Side-chain preferences of a minibinder against GrpE

The surface that this minibinder covers on the nucleotide exchange factor GrpE has two parts: an arginine-bearing loop with its flanking helices, and a neighbouring set of strands that displays glutamates. All structures and binding effects described here are computational predictions, not measurements.

The target sequence is MSGGTEPPGAASEPDVQAELLEQALSERKALINLCLYAMDRARSSGVVERLEAGLAELGVSAVRPDGERFDPAHHEAGGTQPTEDPALDGLVAETELAGFTDRGLPLRPPIVIVYAS

The 93-residue starting binder is SEEVKREFEDIIKRLMRALQRQKGRSKDPEEKRLYQESYEELSELLKRWRGMSIEEVRRELRKIRKRLYKVEPAPISVFKYVEDAEEILERMS

Backbone model:
């Protein structure tokens, strides 16, 4: 009944692989943030569309809650827009800056303009 | 058509509101001035554009776009509204 003890022959290799993965993920996040910076400062929608499409292929998706109810837990208010239609009060009138998620994990909330009656 | 013309006016109003927001956020007096000048020119355009040729309107929008290139980059929505307005004009010409 003696326990055969497994030799620890690969302990350092999993540590190195985990470290390399962590570095790659950190670098990936840094590159994503550079793309977001470029999109925020773009002067044509074509640039935004191309970068956004490439990010979407990698699981980084834009969030534009136009027409939804303003949700302060997930949206950042950038201002209001007057309305005489009470049905619009508290709804998102436009997305000023897109929010982004990375495979469901929030990267940043959208900045939105909210209808106010 | 009248619907398309009202669509153009709606886009111009959205652009004007965006410019006022950017003016209010800027800490640079020169940027504030450029935003205000653009706002005032769009306000005049909104009043007079129906009596202008499409090319004259396009020229005014180009002037405003060039002015906006001189400021700290606004959120993409400012330039998108200019593009939307130009696109609507193209549908009219």
């Amino acid at each position: 009944m003696s326990g055969g003890t497994e030799p620890p022959g690969a302990a350092s290799e999993p540590d190195v692989q985990a470290e390399l993965l962590e570095q790659a993920l950190s670098e990936r996040k840094a590159l994503i943030n550079l793309c977001l910076y470029a999109m925020d400062r773009a002067r044509s929608s074509g640039v935004v569309e191309r970068l956004e499409a490439g990010l979407a292929e990698l699981g980084v998706s834009a969030v534009r809650p136009d027409g939804e109810r303003f949700d302060p837990a997930h949206h950042e208010a950038g201002g209001t827009q007057p309305t005489e239609d009470p049905a619009l009060d508290g709804l998102v009138a436009e997305t000023e800056l897109a929010g982004f998620t990375d495979r469901g994990l929030p990267l940043r909330p959208p900045i939105v303009i909210v209808y106010a009656s | 058509s009248e619907e398309v013309k009202r669509e153009f006016e709606d886009i111009i109003k959205r652009l004007m509101r965006a410019l006022q927001r950017q003016k209010g956020r800027s800490k640079d007096p020169e940027e504030k001035r450029l935003y205000q000048e653009s706002y005032e020119e769009l306000s005049e355009l909104l009043k007079r554009w129906r009596g202008m040729s499409i090319e004259e309107v396009r020229r005014e929008l180009r002037k405003i776009r060039k002015r906006l290139y001189k400021v700290e980059p606004a959120p993409i929505s400012v330039f998108k509204y200019v593009e939307d307005a130009e696109e609507i004009l193209e549908r009219m010409s």

Binder helix 1 lies against the strands, near target Glu94 and Glu96. Binder helix 3, helix 4 and the loop between them meet the target segment from Asp40 to Val48. Each mutant is made from and compared with the working design, meaning the best design so far, which is initially the starting binder.

The Arg17→Lys + Gln22→Lys mutant is predicted to associate with the target less readily than the working design. On binder helix 1, Arg17 only grazes target Gln81, while Gln22 hydrogen-bonds to target Glu96. A lysine might seem a good partner for that glutamate, but the mutant has no reliable modelled pose to show such a pairing. Either mutation could be responsible, and neither is kept.

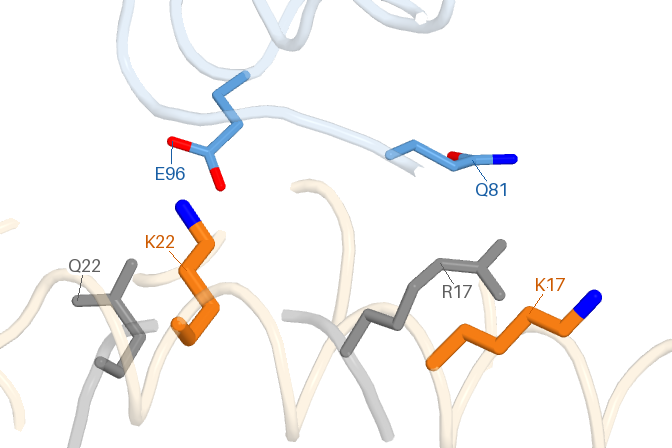
Binder Arg17→Lys + Gln22→Lys, with old side chains in gray, new ones in orange, and target Gln81 and Glu96 in blue. These views use one predicted model apiece and draw its polar contacts as dashes; the text follows the consensus of the predictions, so the two can differ.

The Arg17→Lys + Gln22→Ile mutant is expected to bind worse than the working design. Isoleucine cannot reproduce the glutamine's side-chain hydrogen bond to target Glu96, and the binder's placement becomes uncertain. Because Arg17→Lys is shared with the previous mutant, it may contribute to both losses.

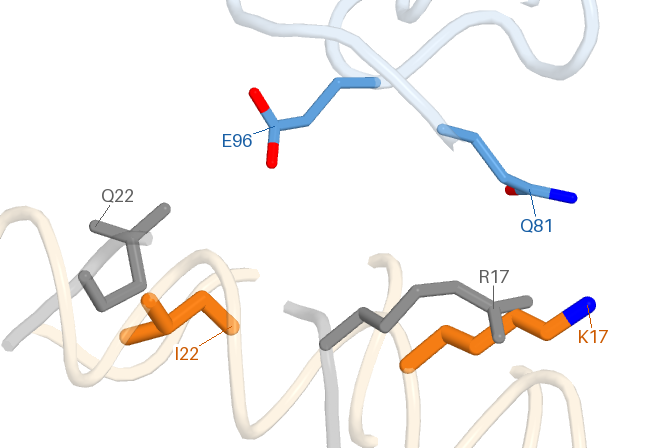
Binder Arg17→Lys + Gln22→Ile beside target Gln81 and Glu96.

The Tyr69→Asp mutant, set against the working design, is computed to be a roughly equivalent binder. Tyr69, on binder helix 3, rests against target Arg43 and hydrogen-bonds to it through the binder backbone. Aspartate keeps that bond and exchanges the packing for a salt bridge. The trade appears even, and the working design retains tyrosine.

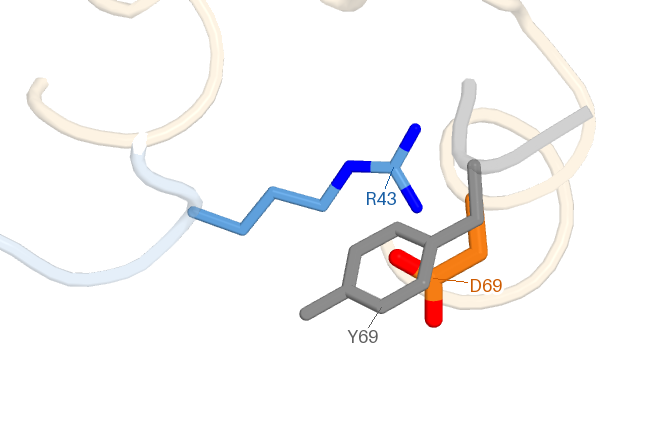
Binder Tyr69→Asp beside target Arg43.

The Tyr69→Phe mutant is predicted to associate about as readily as the working design. Phenylalanine preserves both the backbone hydrogen bond and the packing against target Arg43, which suggests that the tyrosine hydroxyl adds little. The mutation is not carried forward.

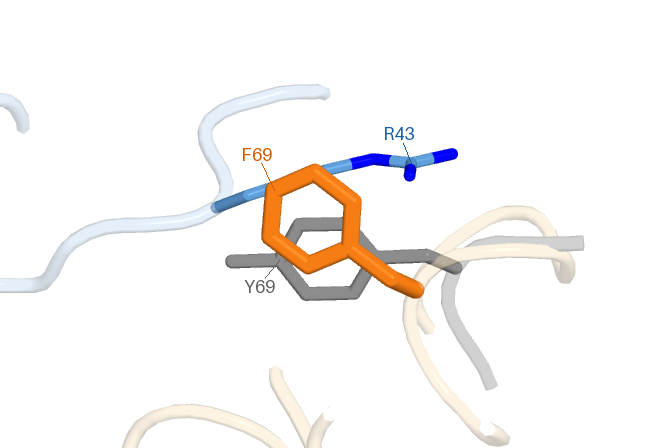
Binder Tyr69→Phe beside target Arg43.

The Arg17→Tyr + Arg25→Leu mutant binds worse in the prediction. Arg25, on binder helix 1, forms a salt bridge with target Glu96 and a hydrogen bond to the backbone of target Gly78, neither of which a leucine side chain can supply. That is a plausible cause, but the mutant cannot be placed with confidence, and the change at binder position 17, near target Gln81, may also count.

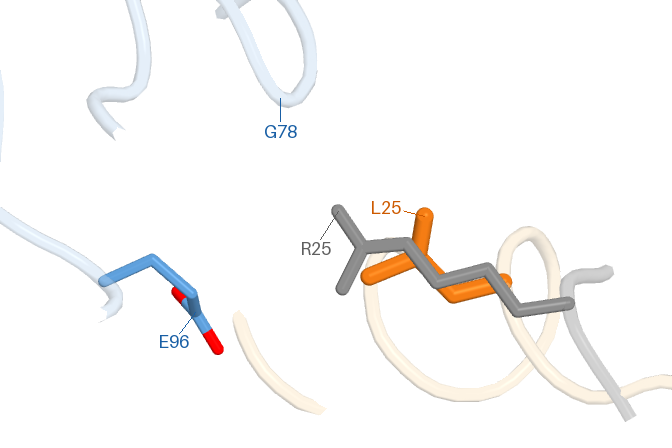
Binder Arg25→Leu with target Gly78 and Glu96.

The Ile76→Val + Phe79→Ser mutant, compared with the working design, is modelled as a weaker binder. On binder helix 4, Ile76 nestles against target Ala42, Arg43, Ser44 and Val48, and Phe79 lies against target Arg43. Both replacements are smaller, so reduced packing on the target loop is a reasonable inference, although no dependable pose confirms it.

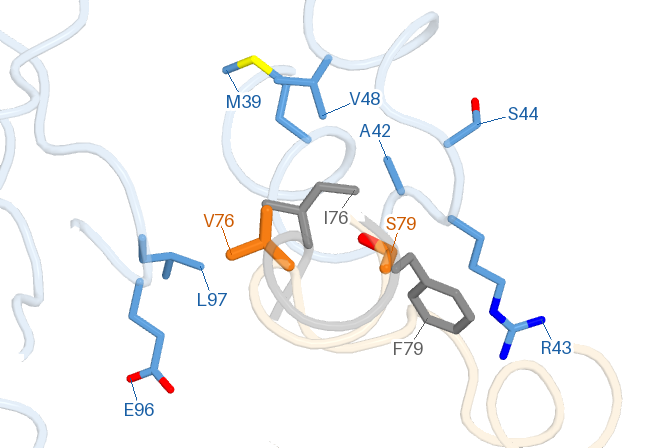
Binder Ile76→Val + Phe79→Ser, laid onto the earlier design's pose, near target Ala42, Arg43, Ser44 and Val48.

The Arg17→Ala + Ile76→Leu mutant is predicted to associate less readily than the working design. Leucine matches isoleucine in size but branches differently, and may fit less well against target Ala42 and Val48. Alanine, meanwhile, lacks the arginine's reach toward target Gln81. The new contacts are unresolved, and the two effects cannot be separated.

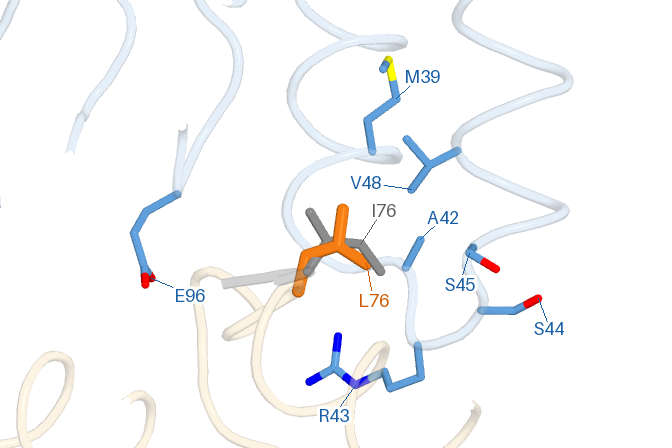
Binder Ile76→Leu among target Ala42, Arg43, Ser44, Ser45 and Val48.

The Arg21→Pro + Pro75→Ala mutant is expected to bind far worse. Binder Arg21 forms salt bridges with target Glu94 and Glu96 and leans on target Ile113, whereas Pro75, in the binder loop, merely brushes target Asp40. Proline at position 21 removes a positive charge and is liable to distort helix 1. It is the likelier cause, though it is not tested alone and the mutant has no settled pose.

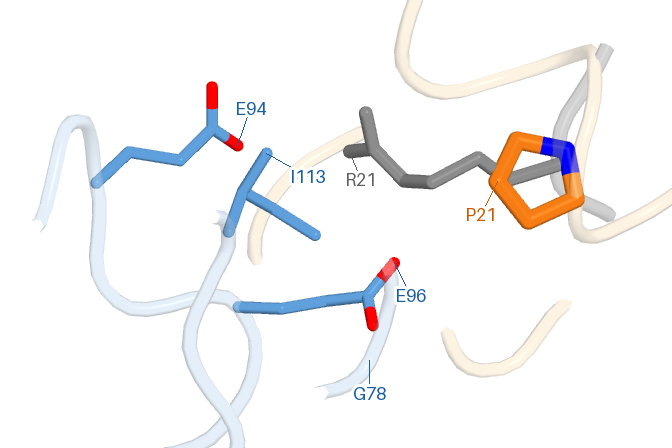
Binder Arg21→Pro, laid onto the earlier design's pose, with target Gly78, Glu94, Glu96 and Ile113.

The Arg17→Val + Tyr69→Asp mutant, set against the working design, is computed to be a far weaker binder. Aspartate beside target Arg43 is tolerated on its own, which points to Arg17→Val or to the combination. The faint contact of binder Arg17 with target Gln81 does not explain so large a loss, and no reliable pose emerges. Valine's low helix propensity or the reduction in positive charge may contribute.

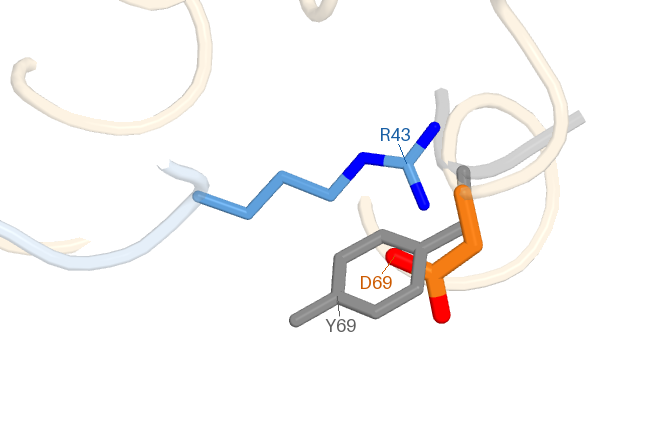
Binder Tyr69→Asp, laid onto the earlier design's pose, beside target Arg43.

The Pro73→Trp + Glu83→Asn mutant is predicted to associate less readily than the working design. Pro73, in the binder loop, sits against target Arg41. Glu83, on binder helix 4, contacts target Ser44 and hydrogen-bonds to the backbone and side chain of target Ser45. The shorter, neutral asparagine may fail to sustain those bonds, or tryptophan may disturb the loop, but the mutant's geometry is too uncertain to decide.

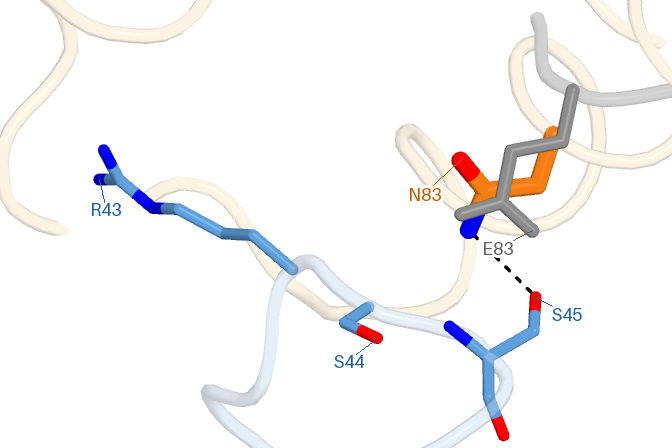
Binder Glu83→Asn with target Arg43, Ser44 and Ser45.

The Pro75→Ala + Phe79→Arg mutant binds worse in the prediction. The binder ring that lies against target Arg43 gives way to a like-charged side chain, which could repel it. Losing the proline near target Asp40 could also loosen the binder loop. Without a trustworthy pose, both explanations remain tentative.

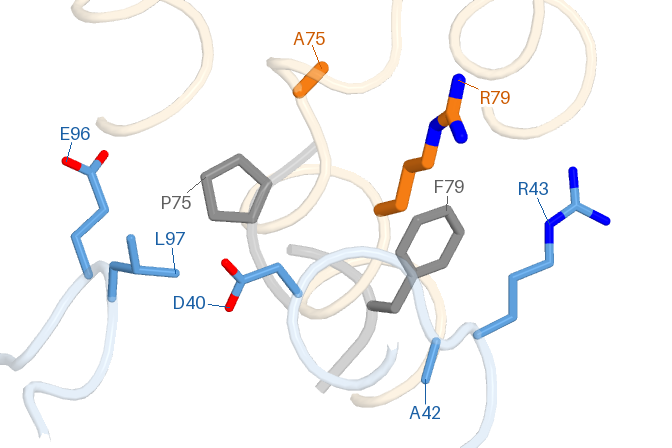
Binder Pro75→Ala + Phe79→Arg near target Asp40, Ala42 and Arg43.

The Gln22→Tyr + Ala74→Gly mutant is modelled as a binder roughly equivalent to the working design. Tyrosine keeps the hydrogen bond to target Glu96 and adds packing against it, while glycine in the binder loop skims target Asp40 as alanine does. Binder Val71 also gains a backbone hydrogen bond to target Arg43. These additions bring no clear net benefit, and the pair is not kept.

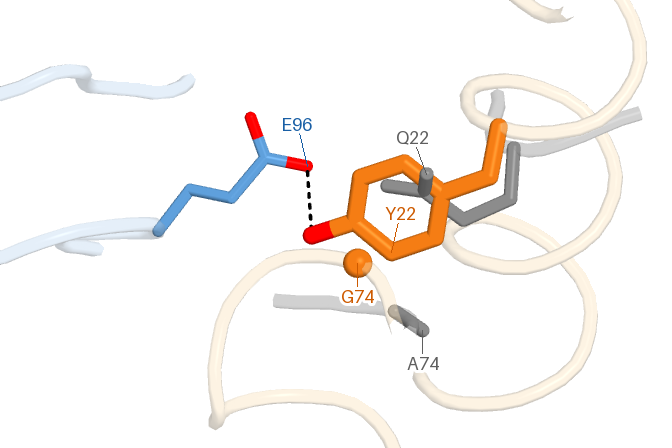
Binder Gln22→Tyr + Ala74→Gly with target Glu96.

The Tyr69→Glu + Phe79→Arg mutant is predicted to associate less readily than the working design. It replaces the binder's aromatic rings against target Arg43 with charged groups, and its placement is unreliable. Since position 69 tolerates aspartate, and Phe79→Arg also occurs in an earlier unfavorable pair, suspicion falls mainly on the arginine, without proof.

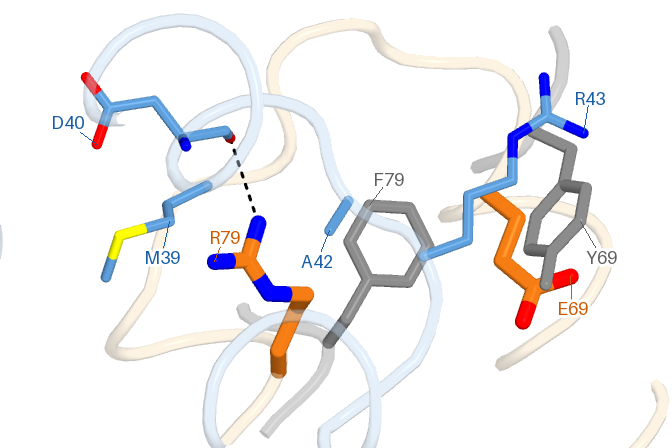
Binder Tyr69→Glu + Phe79→Arg near target Met39, Asp40, Ala42 and Arg43.

The Ile76→His mutant is expected to bind better than the working design. Like isoleucine, histidine rests against target Ala42 and Val48, though its other packing shifts from target Arg43 and Ser44 to Ser45. It also hydrogen-bonds to the backbone of target Ala42, and its own backbone pairs with that of target Asp40. The site appears to reward a side chain that both fills space and satisfies backbone polar groups. His76 joins the working design.

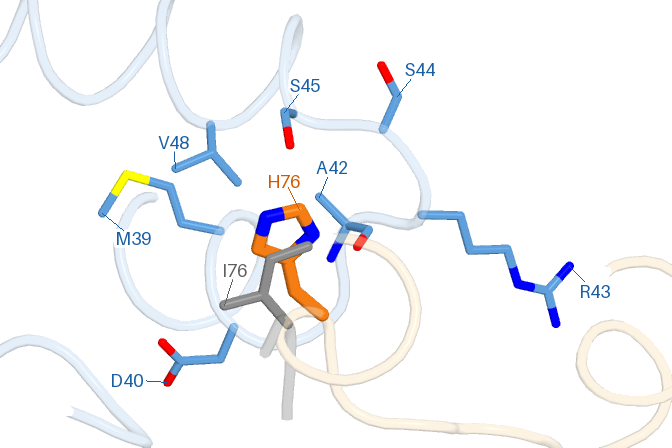
Binder Ile76→His among target Asp40, Ala42, Arg43, Ser44, Ser45 and Val48.

The Arg25→Leu mutant, set against the updated working design, is computed to be a far weaker binder. Leucine can replace neither the salt bridge to target Glu96 nor the hydrogen bond to the backbone of target Gly78, and no convincing pose remains. Here the mutation stands alone, which supports reading binder Arg25 as a polar anchor for helix 1.

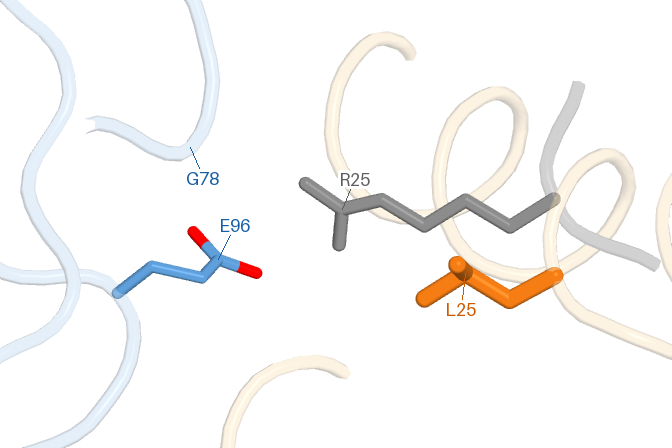
Binder Arg25→Leu beside target Gly78 and Glu96.

The Arg14→Tyr + Glu83→Leu mutant is predicted to associate far less readily than the working design. Arg14, on binder helix 1, has only marginal contact with target Ala93 and Glu94, whereas binder Glu83 hydrogen-bonds to target Ser45 in a way that leucine cannot. Loss of those bonds would fit the earlier result involving Glu83→Asn, but both mutants carry a second change and neither has a well-defined pose.

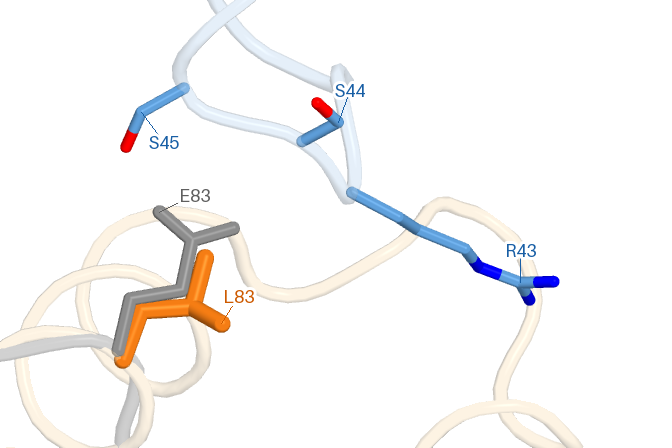
Binder Glu83→Leu, laid onto the earlier design's pose, with target Arg43, Ser44 and Ser45.

The Tyr69→Glu + Tyr81→Asp mutant binds far better in the prediction. Glutamate retains the tyrosine's backbone hydrogen bond and packing with target Arg43. On binder helix 4, Tyr81 hydrogen-bonds to target Glu94, while its replacement makes no persistent target contact. Elsewhere, binder Arg14 comes to rest against that same glutamate. These contacts do not readily explain a large gain, and neither mutation can be credited alone. Both enter the working design.

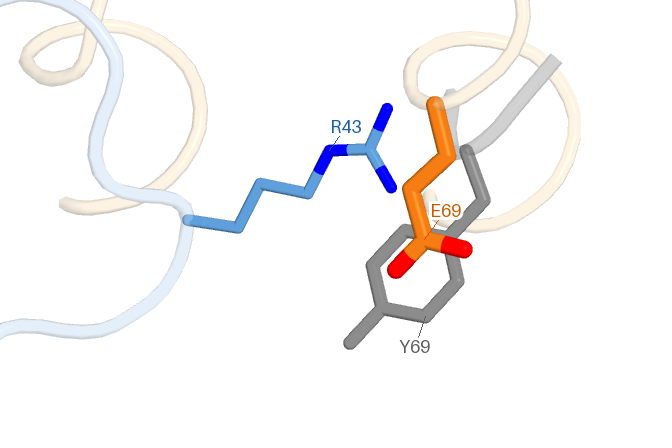
Binder Tyr69→Glu beside target Arg43.

The Glu69→Gln + His76→Leu mutant, compared with the working design, is modelled as a far weaker binder. Glutamine removes the negative charge beside target Arg43, and leucine cannot make the histidine's hydrogen bond to the backbone of target Ala42. The isolated benefit of His76 suggests that its loss matters, although the new contacts are uncertain and position 69 may share responsibility.

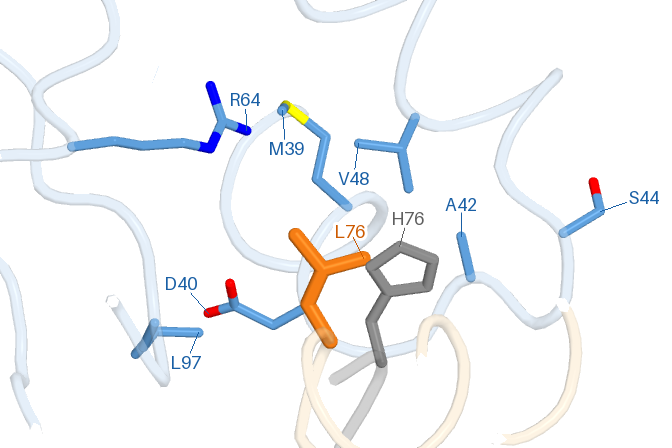
Binder His76→Leu among target Asp40, Ala42, Ser44 and Val48.

The Pro73→Glu + Lys80→Arg mutant is predicted to associate more readily than the working design. In the binder loop, glutamate replaces the proline's packing against target Arg41 with a salt bridge. On binder helix 4, Lys80 scarcely reaches target Ser45, whereas arginine forms a salt bridge with target Glu94 and hydrogen-bonds to the backbone of target Thr95. Binder Val71 gains a backbone hydrogen bond to target Arg43, and binder His76 gains contact with target Ser44. In exchange, binder Arg21 loses its salt bridge to target Glu94, and binder Glu69 its packing against target Arg43. Better charge matching plausibly outweighs these losses, and both mutations are kept.

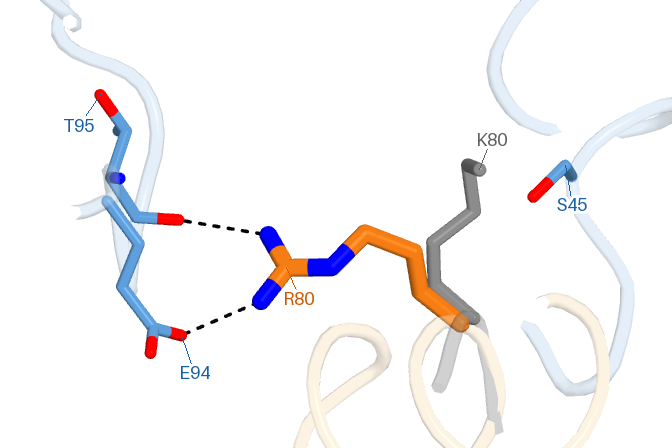
Binder Lys80→Arg with target Ser45, Glu94 and Thr95.

The best design overall carries Tyr69→Glu + Pro73→Glu + Ile76→His + Lys80→Arg + Tyr81→Asp. It has a confidently modelled interface and is predicted to bind far better than the starting binder.

Its sequence is SEEVKREFEDIIKRLMRALQRQKGRSKDPEEKRLYQESYEELSELLKRWRGMSIEEVRRELRKIRKRLEKVEEAPHSVFRDVEDAEEILERMS

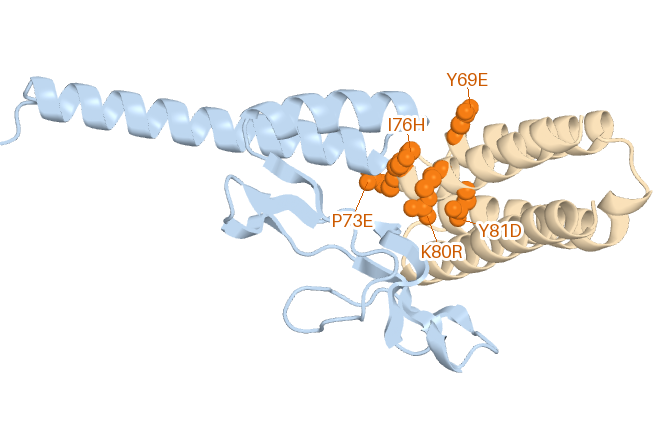
The whole final complex, with the target in pale blue, the binder in pale orange, and side chains that differ from the start as orange spheres.

Against the acidic strands of GrpE, the predictions favor arginines. Binder Arg25, which engages target Glu96 and the Gly78 backbone, has the most direct support. Paired mutations also support binder Arg21, against target Glu96 and Ile113, and binder Arg80, against target Glu94 and Thr95. Binder Arg14 and Arg17 look peripheral at first but finish against target Glu94 and Gln81, respectively, and every mutant that replaces either fares worse.

Around the target loop, the predictions favor close packing combined with hydrogen bonds. The clearest case is histidine at binder position 76, against target Asp40, Ala42 and Val48. With less certainty, they favor binder Phe79 against target Arg43, binder Glu73 opposite target Arg41, and binder Glu83 at target Ser45. Binder position 69, which bonds through its backbone, accepts aromatic or acidic side chains. Binder Asp81 is supported only together with Glu69, and it ends up close to the like charge of target Glu94, so its role remains unexplained.

The predictions disfavor leucine at binder position 25. On the evidence of paired mutations, they also argue against proline at position 21, valine or leucine at 76, serine or arginine at 79, and asparagine or leucine at 83.